Shaping an antibody against an Hpt domain-containing protein

The surface we are looking at belongs to an Hpt domain-containing protein from Planctomycetota. The antibody covers the end of one helix, the short loop that follows it, and the opening turns of another helix, a patch that mixes hydrophobic side chains with polar and charged ones. Our binder is an Fv, with residues numbered sequentially along each chain. Every structure here is computed, and every change in binding is a model's assessment of a predicted interface, with nothing measured.

The target sequence is: MADQSSRPGSGPIHSEFAGDPEMKELIELFLSELPQRIESINAAFRDGDAATLTRLTHQLRGASAGYGFPTLGSAAGEIEDRLRTLGKAAAPLALAKVSAEVNTLIDLCRRASAA

The starting antibody is: VH: QVQLVQSGAEVKKPGASVKVSCKASGYTISDYGMSWVRQAPGQGLEWMGVIFKNGEIEYAQKLQGRVTMTTDTSTSTAYMELRSLRSDDTAVYYCARFFYYSLNVWGQGTTVTVSS VL: DIQMTQSPSSLSASVGDRVTITCRASEDIENVLSWYQQKPGKAPKLLIYAADKLQTGVPSRFSGSGSGTDFTLTISSLQPEDFATYYCQQFVKGGTFGQGTKLEIK

Predicted complex (target, then binder):
Amino acid sequence: MADQSSRPGSGPIHSEFAGDPEMKELIELFLSELPQRIESINAAFRDGDAATLTRLTHQLRGASAGYGFPTLGSAAGEIEDRLRTLGKAAAPLALAKVSAEVNTLIDLCRRASAA
Amino acid sequence: QVQLVQSGAEVKKPGASVKVSCKASGYTISDYGMSWVRQAPGQGLEWMGVIFKNGEIEYAQKLQGRVTMTTDTSTSTAYMELRSLRSDDTAVYYCARFFYYSLNVWGQGTTVTVSS
Amino acid sequence: DIQMTQSPSSLSASVGDRVTITCRASEDIENVLSWYQQKPGKAPKLLIYAADKLQTGVPSRFSGSGSGTDFTLTISSLQPEDFATYYCQQFVKGGTFGQGTKLEIK
């Protein structure tokens, strides 16, 4: 339900737990940290730092699911999975192959923060 | 002002080595990778390799075994050394800052002439 | 290695013309392609990165498009200062350049 309503447009993405008062403060904390996670993810990608990018996307994957942002979690998971396929013994340039996925994740995170 | 300033022109004989320096100013050299590109007279750009900020290096296959790239963070200077020079190594050699899988700041170039 | 083939090798155009230059990669490079301008006796200058992103300070008449293997640089209204040689570059497997396209003003 929530992932279909949050995917197609350019509008804000809301937590599927937005209606739960117990989750309100936790969702707000997650969203407040999201700009820093975006900056860190972009820097790791920019620099060809596969180990850091894998760690950051893994962490975001789990946190996104936990706070009701399955679209963000799926986008982070796609990057993590691609890196395991591409980046084992490969030079840092192999990260170039996830450029589109990184851009998508950053866009989704910005749309979640705008809500 | 972000700037890359390279060492002066070199004239070498076949079999010698050349080491070109590239001094960075206006930014912290260890925050970015550095690539080297050469251009023979009247020819296009030829990529030589890249050293990443984490110290990992990829050289062009054609040059593997003859080229060494290093960075000295204490002097904010990158180096490229090309060994066993041949006449077809005559070119202008550029350093360029690696950023987002592109080269966004370039040095002025260093002419290396290899002749007997 | 990934080979980059530019077309045409040279072209002549008039001020105000719309100019397109193409670059083809020998294998899928997604959007990891950059375009450079080089004037005689000068270092290259980055115009476009990530296929379609305009580098800071580059005029908006320059644009890039494409993904996968086929890419285009467009100059929407050619200016006298655009006389130069243009190169594409991939940074997926090594950092190979195209052979260049020389743009001459008629």

At the outset, the heavy chain lies over the target's Phe45, Arg46 and Asp47 and across to Pro92 and Leu93. The light chain also touches Leu93, then follows that helix past Ala96, Lys97 and Ser99. We compare each step with the parent, meaning the best design so far.

We begin with heavy-chain F52L, which is predicted to strengthen binding. In CDR-H2, Phe52 rests against the target's Pro92 and Leu93, whereas leucine only grazes those two, along with Asp47 and Gly48. The gains are next door: heavy-chain Val50 now contacts Leu93, and heavy-chain Glu58 forms a hydrogen bond to its backbone. Heavy-chain Tyr100 gives up a hydrogen bond to the target's Asn42, and Tyr101 a contact with Leu95. Removing the ring may let the neighbors settle closer, and this design becomes the parent.

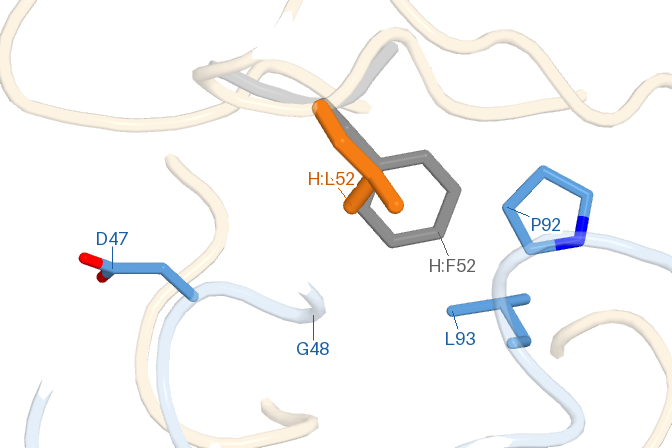
Heavy-chain F52L beside target Asp47, Gly48, Pro92 and Leu93, with the old side chain gray, the new one orange and target residues blue. Dashes in these pictures mark polar contacts in a single prediction; some don't hold up in repeat predictions, and the text doesn't count them.

Light-chain V32F is predicted to destabilize the complex severely. Val32, in CDR-L1, sits against the target's Ala96, and with phenylalanine there is no reliable binding pose to inspect. A plausible reading is that a ring needs more room than this close approach to the helix allows.

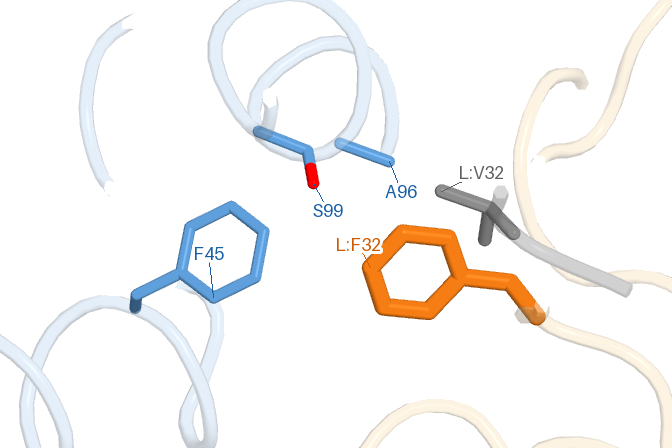
Light-chain V32F with target Phe45, Ala96 and Ser99.

With light-chain D28Q, computed binding is essentially unchanged. Asp28, also in CDR-L1, makes a hydrogen bond to the target's Lys97 through its own backbone, and glutamine has no consistent contact. That bond seems to contribute little, and we keep the parent.

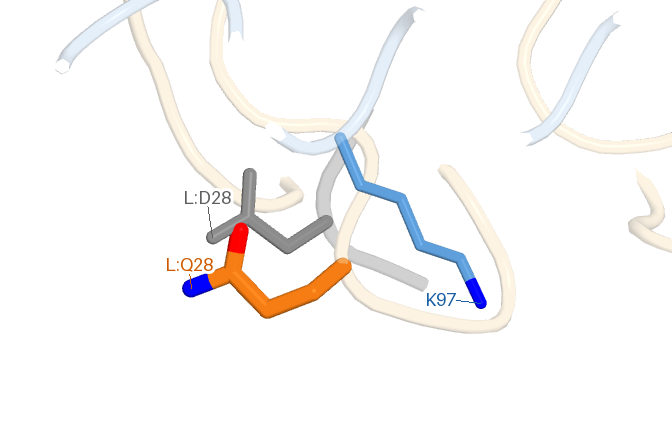
Light-chain D28Q near target Lys97.

Light-chain V92F is computed to be unfavorable. In CDR-L3, valine and phenylalanine both lie against the target's Ala96 and Lys97. However, light-chain Asp28 and Glu30 now both lose touch with Lys97, which suggests that the ring disturbs the neighboring loop without finding anything new to hold.

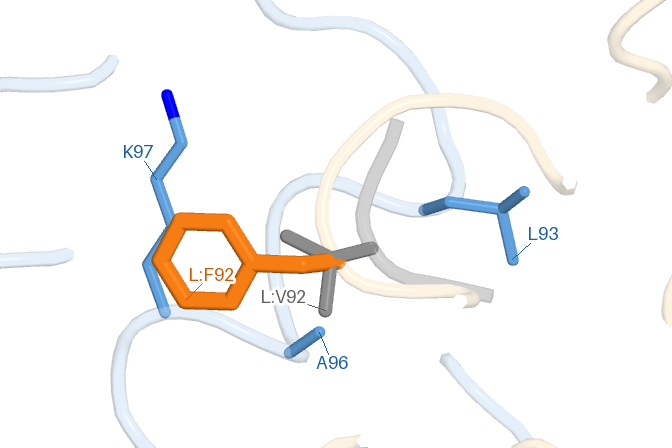
Light-chain V92F with target Leu93, Ala96 and Lys97.

After heavy-chain L52N, computed binding goes down. Asparagine trades leucine's light touches for packing against the target's Pro92. Some contacts appear elsewhere, including the bond from heavy-chain Tyr100 to Asn42, but heavy-chain Trp47 and Glu58 both come away from Leu93, and the Glu58 hydrogen bond goes too. A polar amide seems a poor substitute for leucine beside this hydrophobic patch.

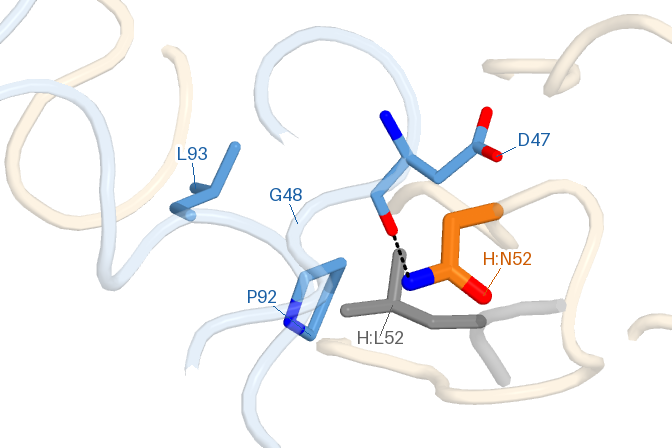
Heavy-chain L52N with target Asp47, Gly48, Pro92 and Leu93.

Heavy-chain N54I leaves predicted binding about where it was. Asn54, in CDR-H2, brushes the target's Gly48 and Asp49, and isoleucine makes firmer contact with Asp49. A hydrocarbon has little to offer a carboxylate, which may be why the contact earns nothing. Asparagine stays.

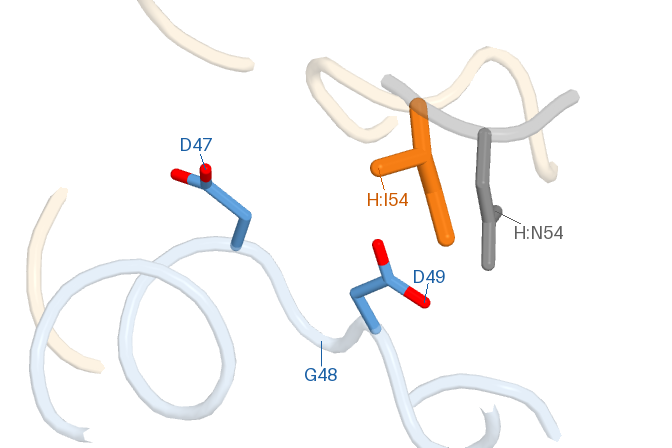
Heavy-chain N54I with target Asp47, Gly48 and Asp49.

Heavy-chain L52Y is predicted to weaken binding sharply. Where leucine fits lightly between the target's Asp47 and Gly48 on one side and Pro92 and Leu93 on the other, tyrosine yields no dependable pose. We can only infer that restoring a ring, now lengthened by a hydroxyl, crowds the space.

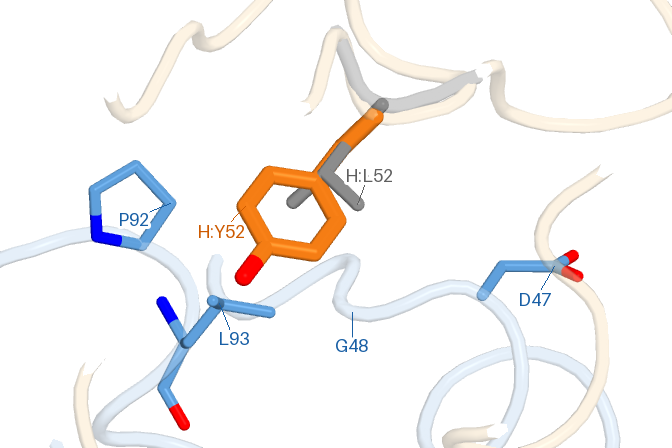
Heavy-chain L52Y laid onto the parent's pose, with target Asp47, Gly48, Pro92 and Leu93.

Light-chain D28I is computed to be roughly neutral. The backbone hydrogen bond to the target's Lys97 disappears, and isoleucine finds no lasting partner. With acidic, neutral polar and hydrophobic side chains all faring alike, this position looks peripheral. The parent keeps its aspartate.

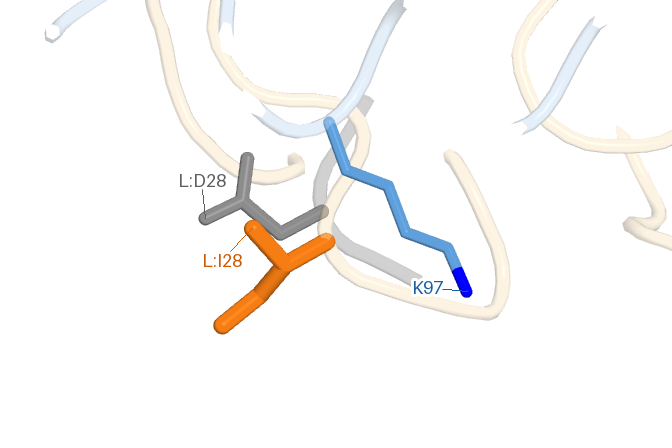
Light-chain D28I near target Lys97.

For heavy-chain Y101R, computed binding goes down steeply. Tyr101, in CDR-H3, hydrogen-bonds to the backbone of the target's Phe45 and packs against Phe45, Arg46, Leu93 and Ala96, so it spans both helices. The arginine variant cannot be placed with confidence. A flexible, charged side chain probably cannot stand in for a flat ring in such hydrophobic surroundings, especially beside the target's own arginine.

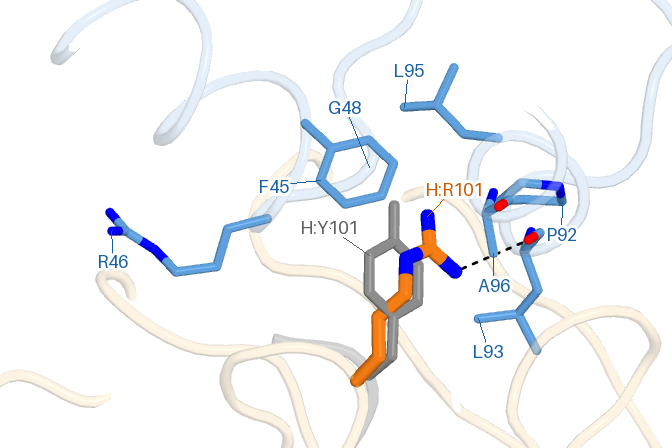
Heavy-chain Y101R with target Phe45, Arg46, Gly48, Pro92, Leu93, Leu95 and Ala96.

Heavy-chain E56I is predicted to destabilize the complex. Both side chains at this CDR-H2 position touch the target's Pro92, and isoleucine might seem its more natural partner. Yet although heavy-chain Phe98 gains a contact with the target's Asp47, heavy-chain Trp47 loses Leu93, and Glu58 loses its bond to the Leu93 backbone. The cost may lie in that looser hold on Leu93.

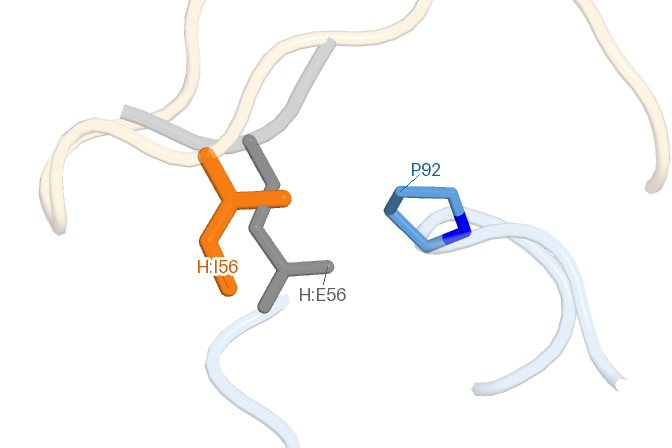
Heavy-chain E56I against target Pro92.

Light-chain F91Y is predicted to weaken binding. This CDR-L3 ring lies against the target's Leu93 with or without the hydroxyl, and heavy-chain Tyr100 even gains packing and a hydrogen bond with Asn42. The contacts do not explain the loss, though placing a hydroxyl in a hydrophobic environment could carry a cost.

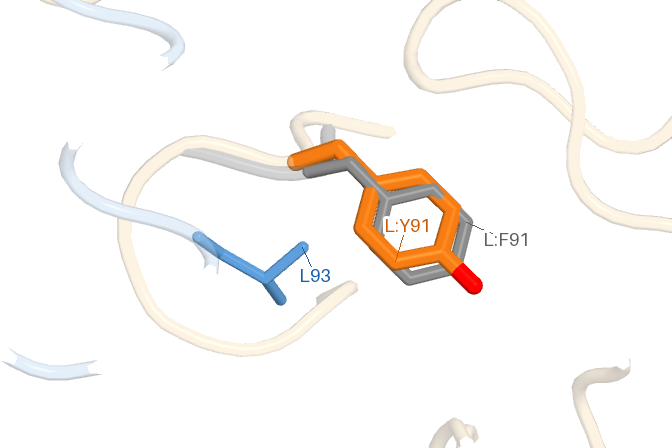
Light-chain F91Y against target Leu93.

Heavy-chain N54D is computed to be unfavorable. The neutral amide only skims the target's Gly48 and Asp49, while aspartate brings a negative charge close to that of Asp49. Since isoleucine is tolerated here, repulsion is the likely explanation.

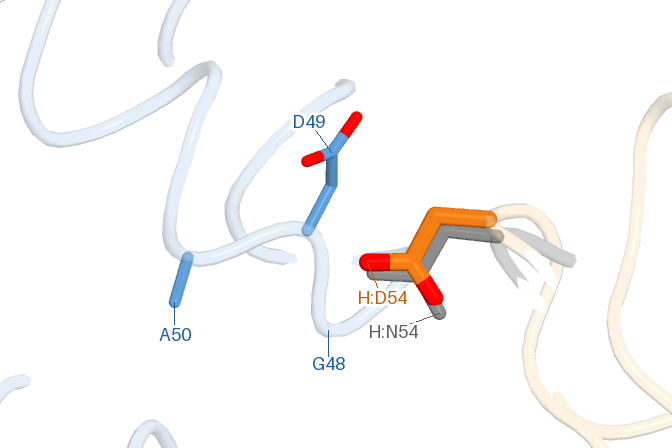
Heavy-chain N54D with target Gly48, Asp49 and Ala50.

With light-chain N31D, computed binding goes up. Asparagine and aspartate at this CDR-L1 position both hydrogen-bond to the target's Ser99, and the only other change is that heavy-chain Tyr100 stops packing against Phe45. The contacts alone do not account for the gain, but a carboxylate may accept a stronger bond from the serine hydroxyl. We carry Asp31 forward alongside heavy-chain Leu52 as the new parent.

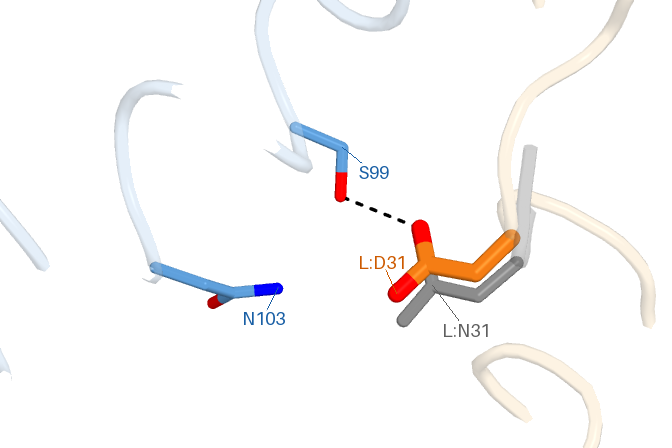
Light-chain N31D with target Ser99 and Asn103.

Heavy-chain K53N is predicted to destabilize the complex greatly. Lys53, in CDR-H2, lies against the target's Asp47 and forms a salt bridge with it. Asparagine keeps the contact but offers only a neutral hydrogen bond. Elsewhere, heavy-chain Tyr100 regains Phe45, and light-chain Glu30 loses a hydrogen bond to the backbone of the target's Ala100. The pairing of opposite charges appears to be what matters.

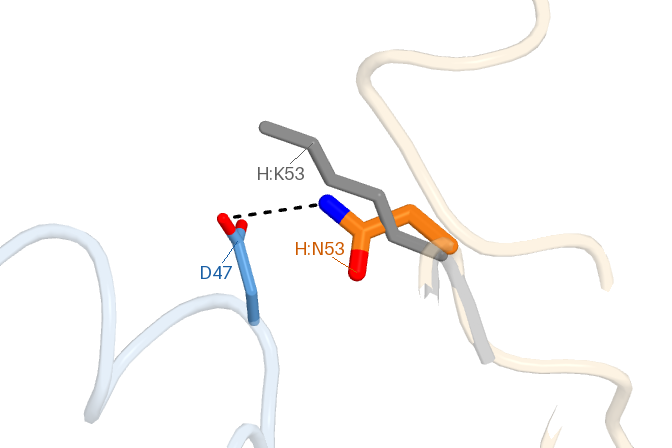
Heavy-chain K53N facing target Asp47.

Heavy-chain L52A is computed to be strongly unfavorable. In the current parent, leucine rests on the target's Gly48, whereas alanine touches Pro92 instead. Heavy-chain Glu58 again loses its bond to the Leu93 backbone, and new light-chain hydrogen bonds to Ser99 and Asn103 do not compensate. A methyl group is presumably too short to fill the space, so smaller is not simply better here.

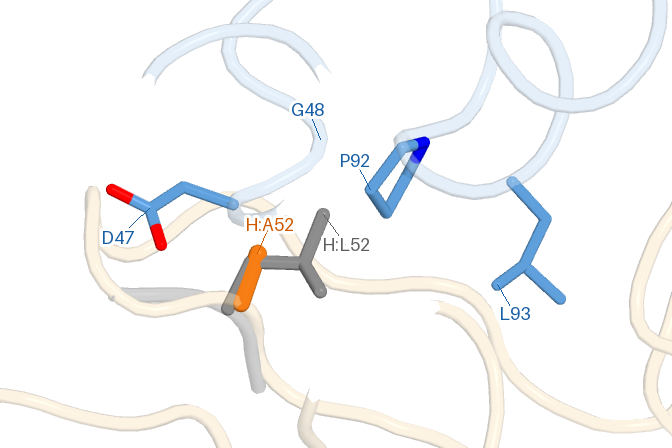
Heavy-chain L52A with target Asp47, Gly48, Pro92 and Leu93.

Heavy-chain L52F, which restores the starting residue, is predicted to weaken binding by a large margin. The contact with the target's Gly48 gives way to packing on Pro92 and Leu93, while heavy-chain Val50 leaves Leu93 and the Glu58 hydrogen bond disappears. This mirrors the first step, and supports the idea that the ring makes its own contacts at its neighbors' expense.

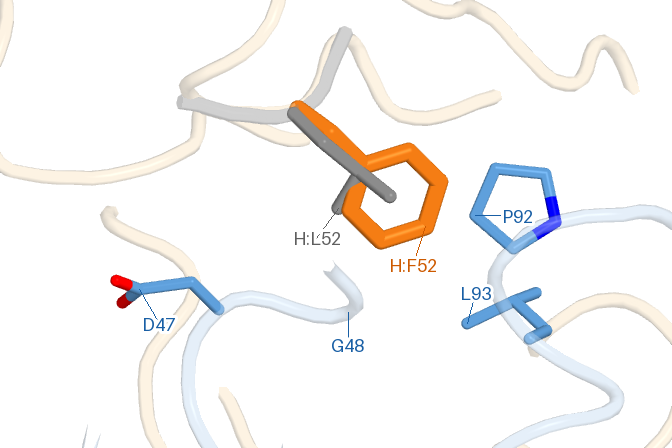
Heavy-chain L52F with target Asp47, Gly48, Pro92 and Leu93.

Computed binding goes down with heavy-chain Y100F. Tyr100, in CDR-H3, packs against the target's Arg46, and their backbones share a hydrogen bond. Phenylalanine touches both Phe45 and Arg46 but lacks that bond. Because the bond does not involve the hydroxyl, the effect is presumably indirect, perhaps a small shift in how the loop sits.

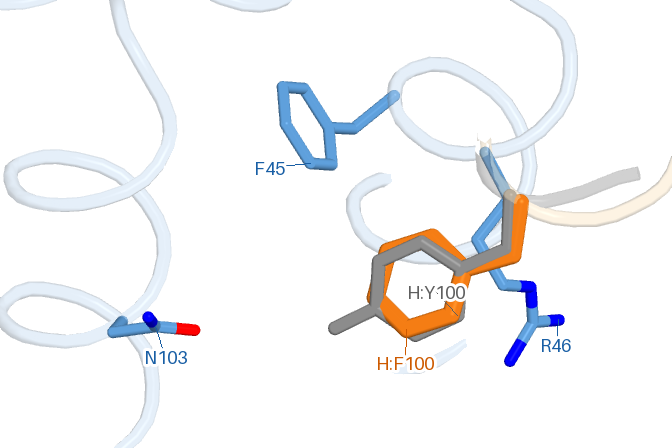
Heavy-chain Y100F with target Phe45, Arg46 and Asn103.

Heavy-chain F99Y, made together with light-chain D31E/V32I, is predicted to stabilize the complex. In CDR-H3, Tyr99 lies against the target's Arg46 just as phenylalanine does. On the light chain, the longer Glu31 keeps the hydrogen bond to Ser99 and also reaches Asn103, while Ile32 keeps Ala96 and adds packing against Ser99. These modest extensions may fit the surface more fully, but the replacements arrive together, so we cannot credit any one of them. All three are kept.

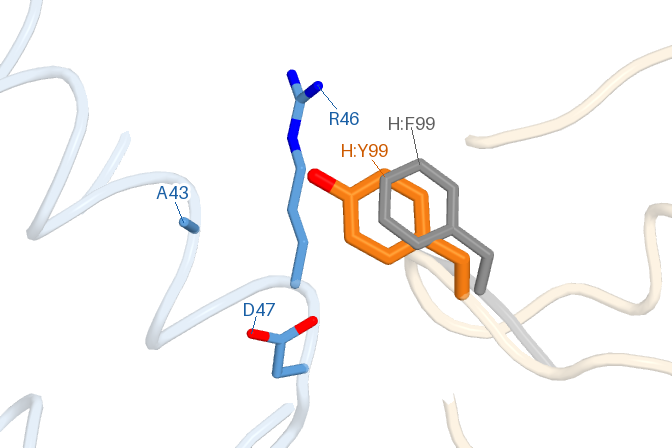
Heavy-chain F99Y with target Ala43, Arg46 and Asp47.

That gives us the best design of the series, which differs from the start by heavy-chain F52L/F99Y and light-chain N31E/V32I. It is predicted to bind far more strongly than the starting antibody, although its modelled interface is only moderately confident.

Its sequence is: VH: QVQLVQSGAEVKKPGASVKVSCKASGYTISDYGMSWVRQAPGQGLEWMGVILKNGEIEYAQKLQGRVTMTTDTSTSTAYMELRSLRSDDTAVYYCARFYYYSLNVWGQGTTVTVSS VL: DIQMTQSPSSLSASVGDRVTITCRASEDIEEILSWYQQKPGKAPKLLIYAADKLQTGVPSRFSGSGSGTDFTLTISSLQPEDFATYYCQQFVKGGTFGQGTKLEIK

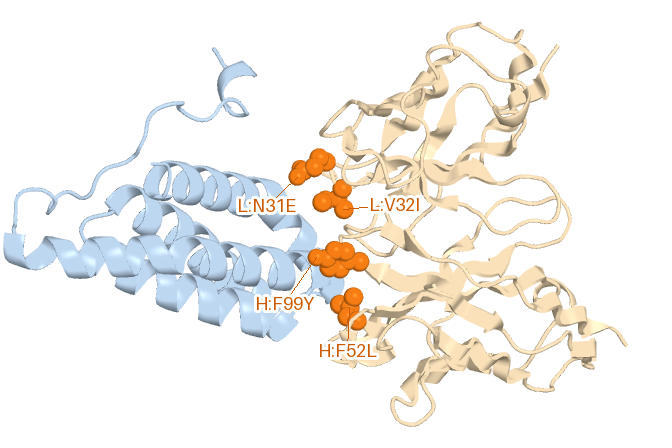
The whole final complex, with the target pale blue, the antibody pale orange, and side chains that differ from the start as orange spheres.

So what does this target want from a binder? The predictions favor a close, largely hydrophobic hold on its Pro92, Leu93 and Ala96. Heavy-chain Trp47, Val50 and Phe98 and light-chain Phe91 surround Leu93, heavy-chain Glu58 bonds to its backbone, and heavy-chain Tyr101 bridges across to Phe45. Heavy-chain position 52 does best with a medium-sized aliphatic leucine, and light-chain positions 32 and 92 with branched aliphatic side chains.

Around that core, the predictions favor a positive charge at heavy-chain 53 facing the target's Asp47, aromatic rings at heavy-chain 99 and 100 against Arg46, with tyrosine preferred at 100, and an acidic side chain at light-chain 31 beside Ser99 and Asn103. Light-chain 28 appears tolerant, as does heavy-chain 54 with the neutral residues tried.

They argue against rings at heavy-chain 52 and light-chain 32 and 92, alanine or asparagine at heavy-chain 52, isoleucine at heavy-chain 56, arginine at heavy-chain 101, a hydroxyl on light-chain Phe91, and a negative charge facing the target's Asp49. Above all, they favor side chains that fit their own space while preserving their neighbors' hold on the target's Leu93.